# Designing a minibinder for Carboxylicivirga dephospho-CoA kinase

How can a small protein cover greasy side chains without stranding the charges beside them? This site on dephospho-CoA kinase from Carboxylicivirga poses that problem: its helices display leucines and isoleucines among lysines and an arginine, with a glutamate on a nearby strand. All structures and binding outcomes here come from computation, not measurement.

Target sequence: MSVGLTGGIGSGKTTVSKLIRILGYPVYEADVEAKKIISEDQSVKAKIINLLGEEAYDGTKYNRLFVAQKVFNDKALLQGLNDIVHPAVAKHFKDWKESHSNSEYVFQEAAILFENGSYLKFDKTILITSPEAIRVKRVMKRDNLSHKEVMARINNQWSDDKKMELADFSIQCDGYHLVIPQLLKVLKQL

Starting binder, 63 residues: MDPELLKALAKFFKGVIDIHDRDNPNDDDGSTKEMLPKIFAKHPEYREEVEERRRALMRILNQ

Computed backbone of the complex, before any changes:
């Protein structure tokens, strides 16, 4: 069974991912793996250079700032980049999942799961929720960002209420509700 | 499910995660894969208790 694990910025989804690993289940960290693929996969690198130019890489290193500026307000280039990266991550996850076929459950943690429709590929989904005020405080402290900068990132994602319409399960990571009792209840229902 | 045991286990593992996050505030790759190895490398005295309490969680899960 493959389970999608997601939550908005500062929601605590990484905390839940850590607990899942403590229980001994395999976790695929999609955003981490995407960065590795972009940096290390020569086929992906060649396609990105063909789309955005050689400045997309500074030697072997992905030029994140150049790419962000290049696709800024250019929907066609952003879509072209996503069309290169998303299939590569999807193939890598498929191979990873097959290599863990002896596990009853495998998890993919991703920041974006509902917004891009990828939730449809999982047997079940878990949404990690937290009140916006708590998420803002966590991200400001963690990333040393202003309130305005954090709100801009939050506003680029769907609300928890919208995501909850699609999620199979939710876990509150709010400092009041203990996460482990909720996680065990979800795992028993899978 | 014994609610006091579960509450104690939940508080314990929150503490484990807090120790990891304190020790690794700028984990650039964002991976959680090495959390327990990093904790045990820096705090080897925690290994037995962490393993015992993980087994207790798994017993509760498998009931």
């Amino acid at each position: 069974m493959s389970v999608g694990l997601t939550g908005g910025i500062g929601s605590g989804k990484t905390t839940v991912s850590k607990l899942i690993r403590i229980l001994g289940y395999p976790v695929y960290e999609a955003d981490v793996e995407a960065k590795k693929i972009i940096s290390e996969d020569q086929s992906v690198k060649a396609k990105i250079i063909n789309l955005l130019g050689e400045e997309a890489y500074d030697g072997t290193k992905y030029n994140r700032l150049f790419v962000a500026q290049k696709v800024f307000n250019d929907k066609a280039l952003l879509q072209g980049l996503n069309d290169i990266v998303h299939p590569a991550v999807a193939k890598h996850f498929k191979d990873w999942k097959e290599s863990h076929s002896n596990s009853e459950y495998v998890f993919q943690e991703a920041a974006i799961l509902f917004e891009n429709g990828s939730y449809l590929k999982f047997d079940k989904t878990i949404l990690i929720t937290s009140p916006e005020a708590i998420r803002v405080k966590r991200v400001m402290k963690r990333d040393n960002l202003s309130h305005k900068e954090v709100m801009a990132r939050i506003n680029n994602q769907w609300s928890d209420d919208k995501k909850m319409e699609l999620a199979d399960f939710s876990i509150q990571c709010d400092g009041y509700h203990l996460v482990i009792p909720q996680l065990l209840k979800v795992l028993k229902q899978l | 499910m014994d609610p006091e045991l579960l509450k104690a286990l939940a508080k314990f593992f929150k503490g484990v995660i807090d120790i990891h996050d304190r020790d690794n505030p700028n984990d650039d790759d964002g991976s959680t894969k090495e959390m327990l190895p990093k904790i045990f490398a820096k705090h080897p005295e925690y290994r037995e208790e962490v393993e015992e309490r993980r087994r207790a969680l798994m017993r509760i899960l498998n009931q």

At the start, the binder's Phe13, Ile17 and Met35 lie against the target helix bearing Lys18, Leu19 and Ile22. Binder Thr32, in a loop, hydrogen-bonds to target Arg21 and Glu29, while binder helix 3 reaches from target Leu23 to Lys188. Each design is built on the current lead, the best so far, and every replacement is in the binder.

## The binder's helices and connecting loop

Problem 1. What does His20Phe do in helix 1?

Solution. Predicted affinity falls relative to the starting design. His20 has no lasting contact with the target, and with phenylalanine there the model cannot place the binder reliably. The contacts do not explain the loss.

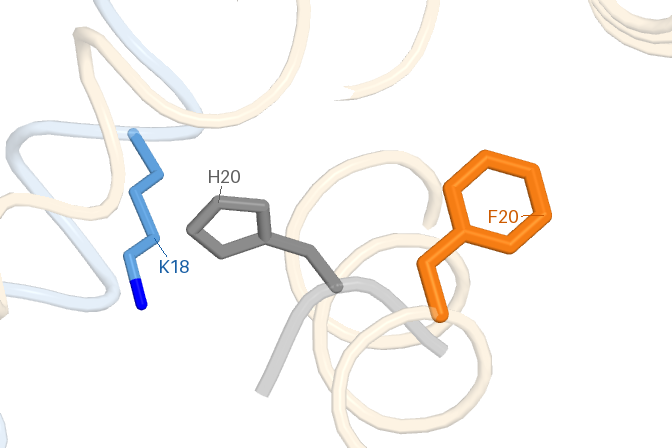
His20Phe overlaid on the earlier pose near target Lys18, with the old side chain gray, the new one orange and target residues blue. Only one of the repeated predictions is pictured each time, with dashes for its possible hydrogen bonds; the text counts only contacts that most of the models share.

Problem 2. How do Leu6Trp in helix 1 and Met35Tyr in helix 2 fare together?

Solution. The design is predicted to bind more weakly. Leu6 rests on target Pro181, and Met35 on target Lys18 and Ile22, but the variant has no dependable pose. Either ring may fit poorly, and their effects cannot be separated.

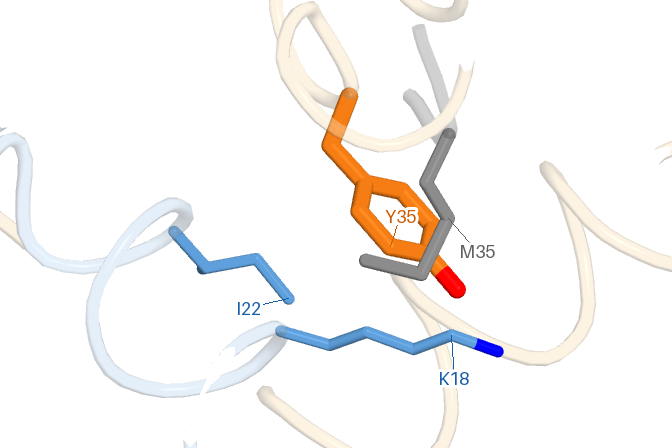
Met35Tyr beside target Lys18 and Ile22.

Problem 3. What follows from Asp21Glu in helix 1 with Arg54Phe and Leu57Trp in helix 3?

Solution. The modelled interface deteriorates. In the current lead, Asp21 forms a salt bridge with target Lys18, Arg54 grazes target Ile22, and Leu57 meets target Leu23. The variant's placement is uncertain; a longer acid could misalign the salt bridge, or the rings could crowd helix 3.

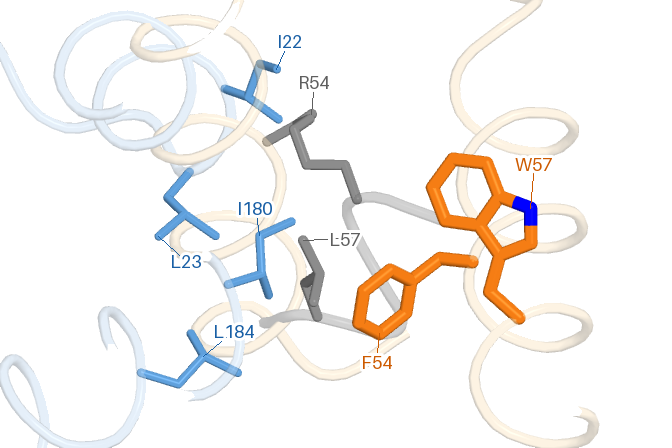
Leu57Trp and Arg54Phe overlaid on the earlier pose, with target Ile22, Leu23, Ile180 and Leu184.

Problem 4. What is the effect of Gly30Ser in the loop plus Met58Tyr in helix 3?

Solution. By the model, this design is less likely to bind. Gly30 brushes target Glu29 and Val32, and Met58 lies against target Leu23, whereas the variant finds no convincing position. Losing glycine's backbone freedom or methionine's pliability might be responsible.

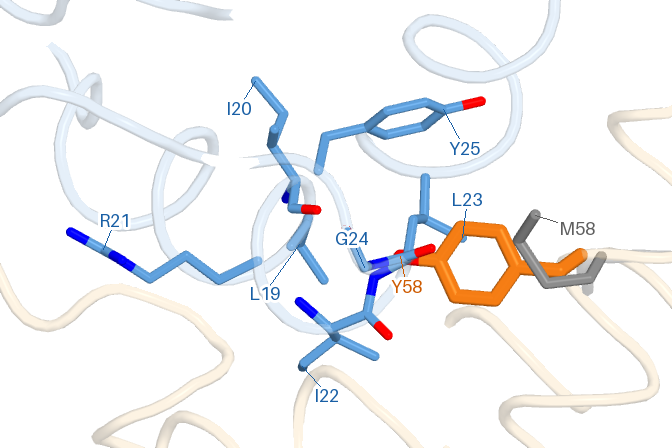
Met58Tyr overlaid on the earlier pose, with target residues Leu19 through Tyr25.

## Helix 2 and the tip of helix 3

Problem 5. How does the binder respond to Lys33Ile in the loop and Leu61Phe in helix 3?

Solution. Predicted affinity is lower. Lys33 lies along target Arg21, and Leu61 nestles among target Tyr25, Leu184 and Leu187. No trustworthy pose emerges afterward. Both new side chains are hydrophobic, but either may have an unsuitable shape.

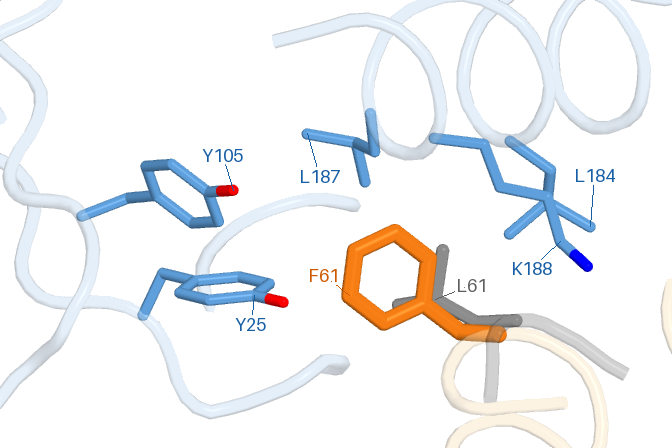
Leu61Phe among target Tyr25, Tyr105, Leu184, Leu187 and Lys188.

Problem 6. What does Leu61Ser do alone?

Solution. The binder is predicted to bind more weakly, so the starting design remains the current lead. Leucine's contacts with target Tyr25, Leu184 and Leu187 give way to an uncertain placement. Serine is probably too small and polar to cover this nonpolar patch.

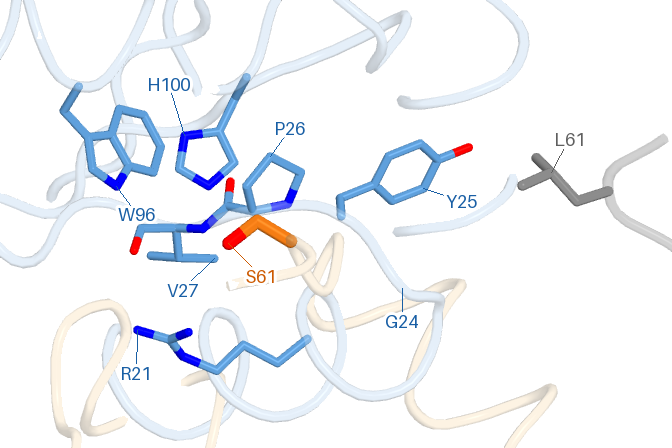
Leu61Ser overlaid on the earlier pose, with target residues including Tyr25, Pro26 and Trp96.

Problem 7. What does Met35Trp do alone in helix 2?

Solution. Predicted affinity rises sharply, and this design becomes the current lead. Like methionine, Trp35 lies against target Lys18 and Ile22, but it adds a hydrogen bond to the Lys18 backbone. Binder Thr32 also gains a backbone hydrogen bond with target Arg21. The indole probably suits this spot because it combines a broad nonpolar face with an NH donor. Tyrosine offers related chemistry, but its earlier result is entangled with Leu6Trp.

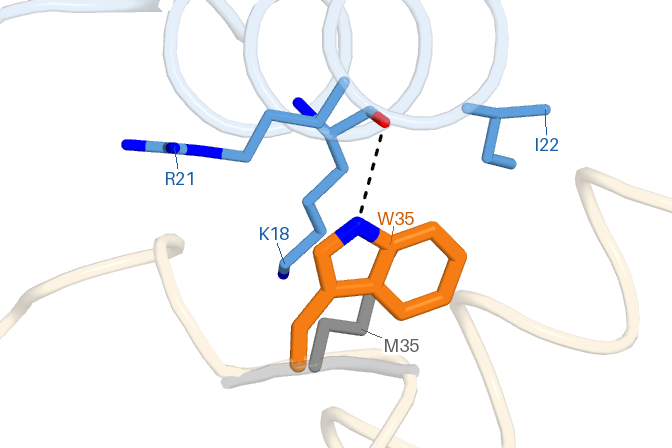
Met35Trp beside target Lys18, Arg21 and Ile22.

Problem 8. How does Leu61Ile, at the tip of helix 3, compare with the current lead?

Solution. Predicted affinity is far lower. In the current lead, Leu61 touches target Leu184 and Leu187; isoleucine keeps Leu184 but trades Leu187 for target Leu23. Since these side chains are isomers, shape is the likely cause: branching nearer the backbone redirects the packing and suits a helix less well.

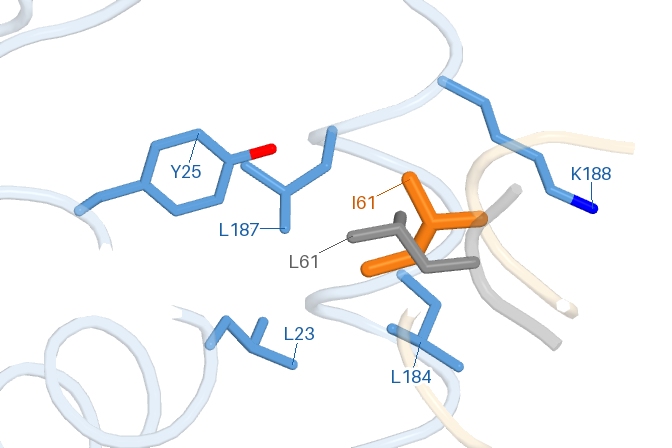
Leu61Ile among target Leu23, Tyr25, Leu184, Leu187 and Lys188.

Problem 9. What happens with Met1Phe at the N-terminus, Trp35Tyr and Leu61Phe?

Solution. The model finds this design much less likely to bind and cannot settle on a pose. Met1 only skims target Lys188, so the likelier causes are disturbing Trp35, with its hydrogen bond to target Lys18, or Leu61, with its fit against target Leu184 and Leu187.

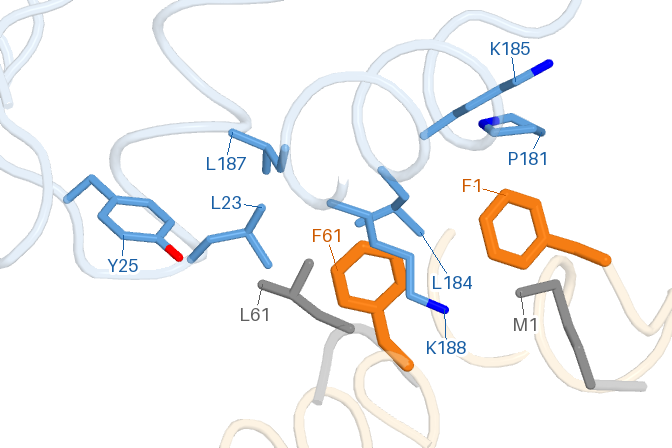
Leu61Phe and Met1Phe with target residues including Pro181, Leu184, Leu187 and Lys188.

## Helix 1, the loop and the face of helix 3

Problem 10. What comes of Ala10Asp in helix 1 with Pro25Ala in the loop?

Solution. The modelled interface improves, and both replacements join Trp35 in the current lead. Asp10 keeps alanine's contacts with target Leu178 and Ile180 and adds hydrogen bonds to the backbone of target Val179 and Ile180. A carboxylate is a good partner for backbone NH groups, which may explain the gain. Neither proline nor alanine at position 25 holds a target contact, though an effect on loop shape remains possible.

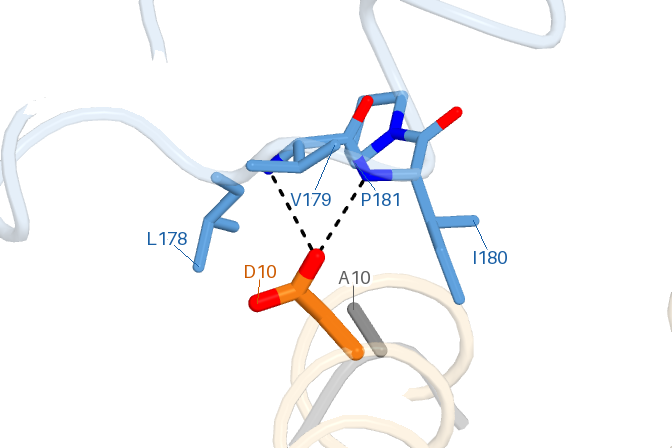
Ala10Asp beside target Leu178, Val179, Ile180 and Pro181.

Problem 11. How do Thr32Ser in the loop and Leu57Trp in helix 3 fare?

Solution. Predicted affinity falls. Ser32 retains hydrogen bonds to target Arg21 and Glu29 and adds one to target Ser17, but loses threonine's backbone hydrogen bond with Arg21. Trp57 keeps leucine's contacts with target Leu23 and Ile180 and also reaches Leu19, Ile22 and Leu183, while binder Leu6 gains target Leu184. Added contacts therefore do not guarantee improvement; a looser loop or strain around the tryptophan might outweigh them.

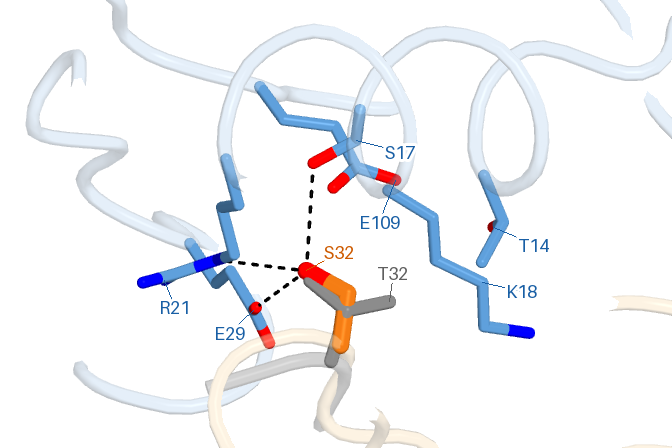
Thr32Ser with target residues including Ser17, Lys18, Arg21 and Glu29.

Problem 12. What results from Asp10His in helix 1 with Gly30Arg and Lys33Tyr in the loop?

Solution. The design is predicted to bind far more weakly, and its position on the target is unresolved. Histidine removes the carboxylate beside the backbone of target Val179 and Ile180. Arginine adds bulk where Gly30 just reaches target Glu29 and Val32, and tyrosine replaces the flexible lysine against target Arg21. Any of these could contribute.

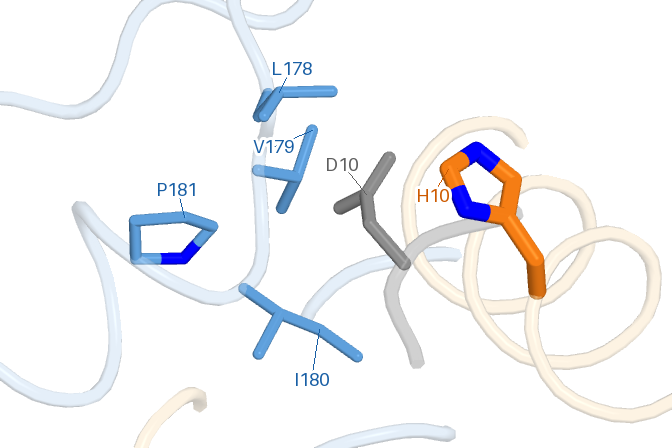
Asp10His overlaid on the earlier pose, with target residues Leu178 through Pro181.

Problem 13. What do Ile17Tyr in helix 1, Thr32His in the loop and Met58Ser in helix 3 do together?

Solution. The modelled interface deteriorates severely, leaving no credible pose. In the current lead, Ile17 covers target Lys18 and Leu19, Thr32 hydrogen-bonds to target Arg21 and Glu29, and Met58 meets target Leu23. The rings may crowd the first two sites, while serine may leave the third uncovered.

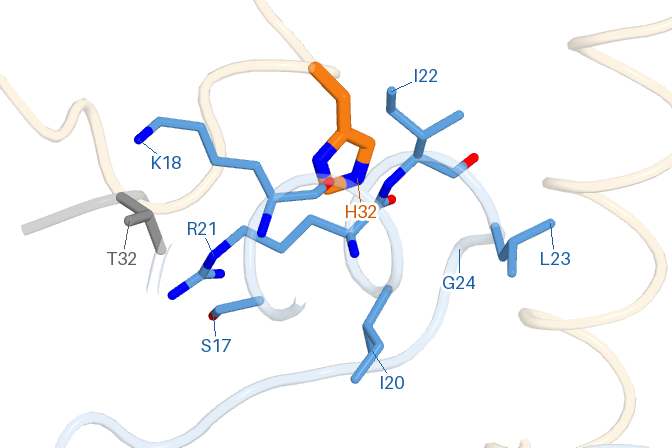
Thr32His overlaid on the earlier pose, with target residues including Ser17, Lys18 and Arg21.

Problem 14. What does Lys33Arg do in the loop?

Solution. Predicted affinity is essentially unchanged, and the current lead keeps lysine. Both side chains lie against target Arg21, and being long and positively charged, they probably do the same job.

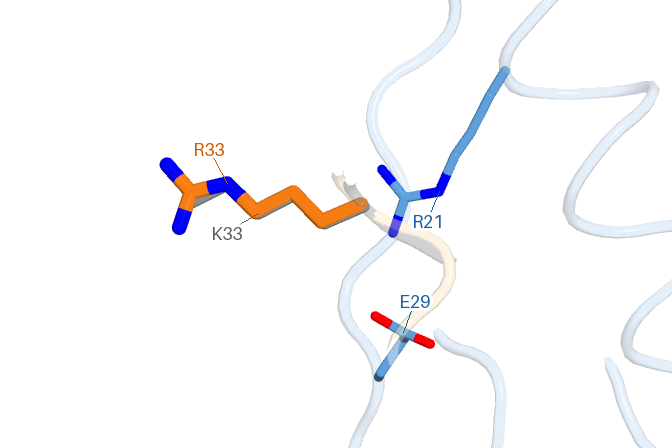
Lys33Arg near target Arg21 and Glu29.

Problem 15. What follows from Val16Leu and Ile17Glu in helix 1 with Arg53Phe in helix 3?

Solution. The design is predicted to bind more tightly, and all three replacements enter the current lead. Glu17 gives up isoleucine's contact with target Leu19 but stays against target Lys18, adding a salt bridge to it and a hydrogen bond to target Thr15. Val16 and Arg53 have no persistent target contacts, whereas Leu16 grazes target Ile22 and Phe53 settles onto target Leu19, Ile22 and Ile180. Charge pairing and nonpolar burial both plausibly help, but neither is tested alone.

Elsewhere, binder Met1 gains target Pro181, and binder Phe13 gains target Thr15 and Lys18. Binder Lys7 leaves target Leu178, and binder Asp10 loses its hydrogen bonds to the target backbone.

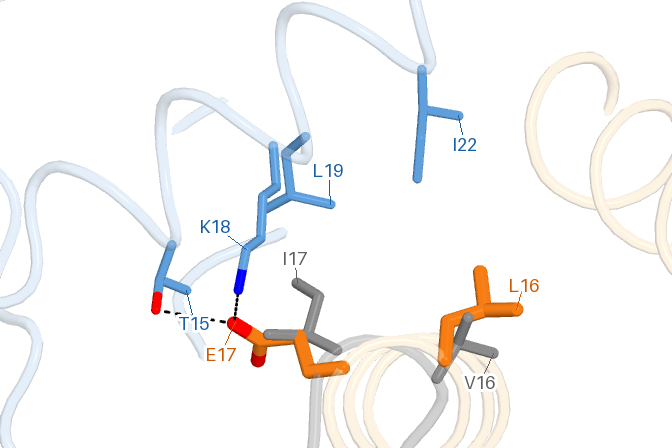
Ile17Glu and Val16Leu with target Thr15, Lys18, Leu19 and Ile22.

## The whole interface

This last design is the best overall, carrying Ala10Asp, Val16Leu, Ile17Glu, Pro25Ala, Met35Trp and Arg53Phe. Its predicted affinity is far higher than the starting design's, and its interface is modelled with confidence.

Final sequence: MDPELLKALDKFFKGLEDIHDRDNANDDDGSTKEWLPKIFAKHPEYREEVEEFRRALMRILNQ

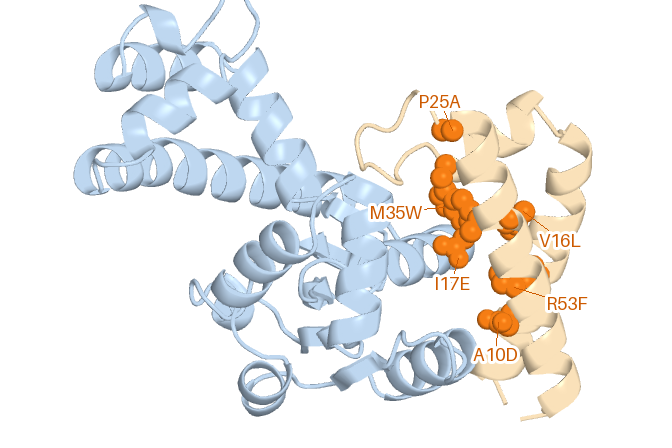
The final complex, with the target pale blue, the binder pale orange and side chains that differ from the start as orange spheres.

The predictions favor a hydrophobic binder face with particular shapes. The clearest evidence supports tryptophan at position 35, against target Lys18 and Ile22, and leucine at 61, against target Leu184 and Leu187. Binder Phe13 and Phe53 supply rings over target Leu19 and Ile22, while binder Leu57 and Met58 cover target Leu23.

Around that face, they favor polar partners: glutamate at 17 for target Thr15 and Lys18, and threonine at 32 for target Arg21 and Glu29. Aspartate at 10 also accompanies a gain, although its hydrogen bonds do not persist. These three preferences rest on combined replacements and are less certain. Position 33 accepts lysine or arginine.

The predictions argue against serine or isoleucine at 61 and phenylalanine at 20. More tentatively, they disfavor Tyr35, Trp57 and Phe61 in the binder, each seen only alongside other replacements. Extra bulk alone is not rewarded: the model favors side chains that match the target's local shape and polarity.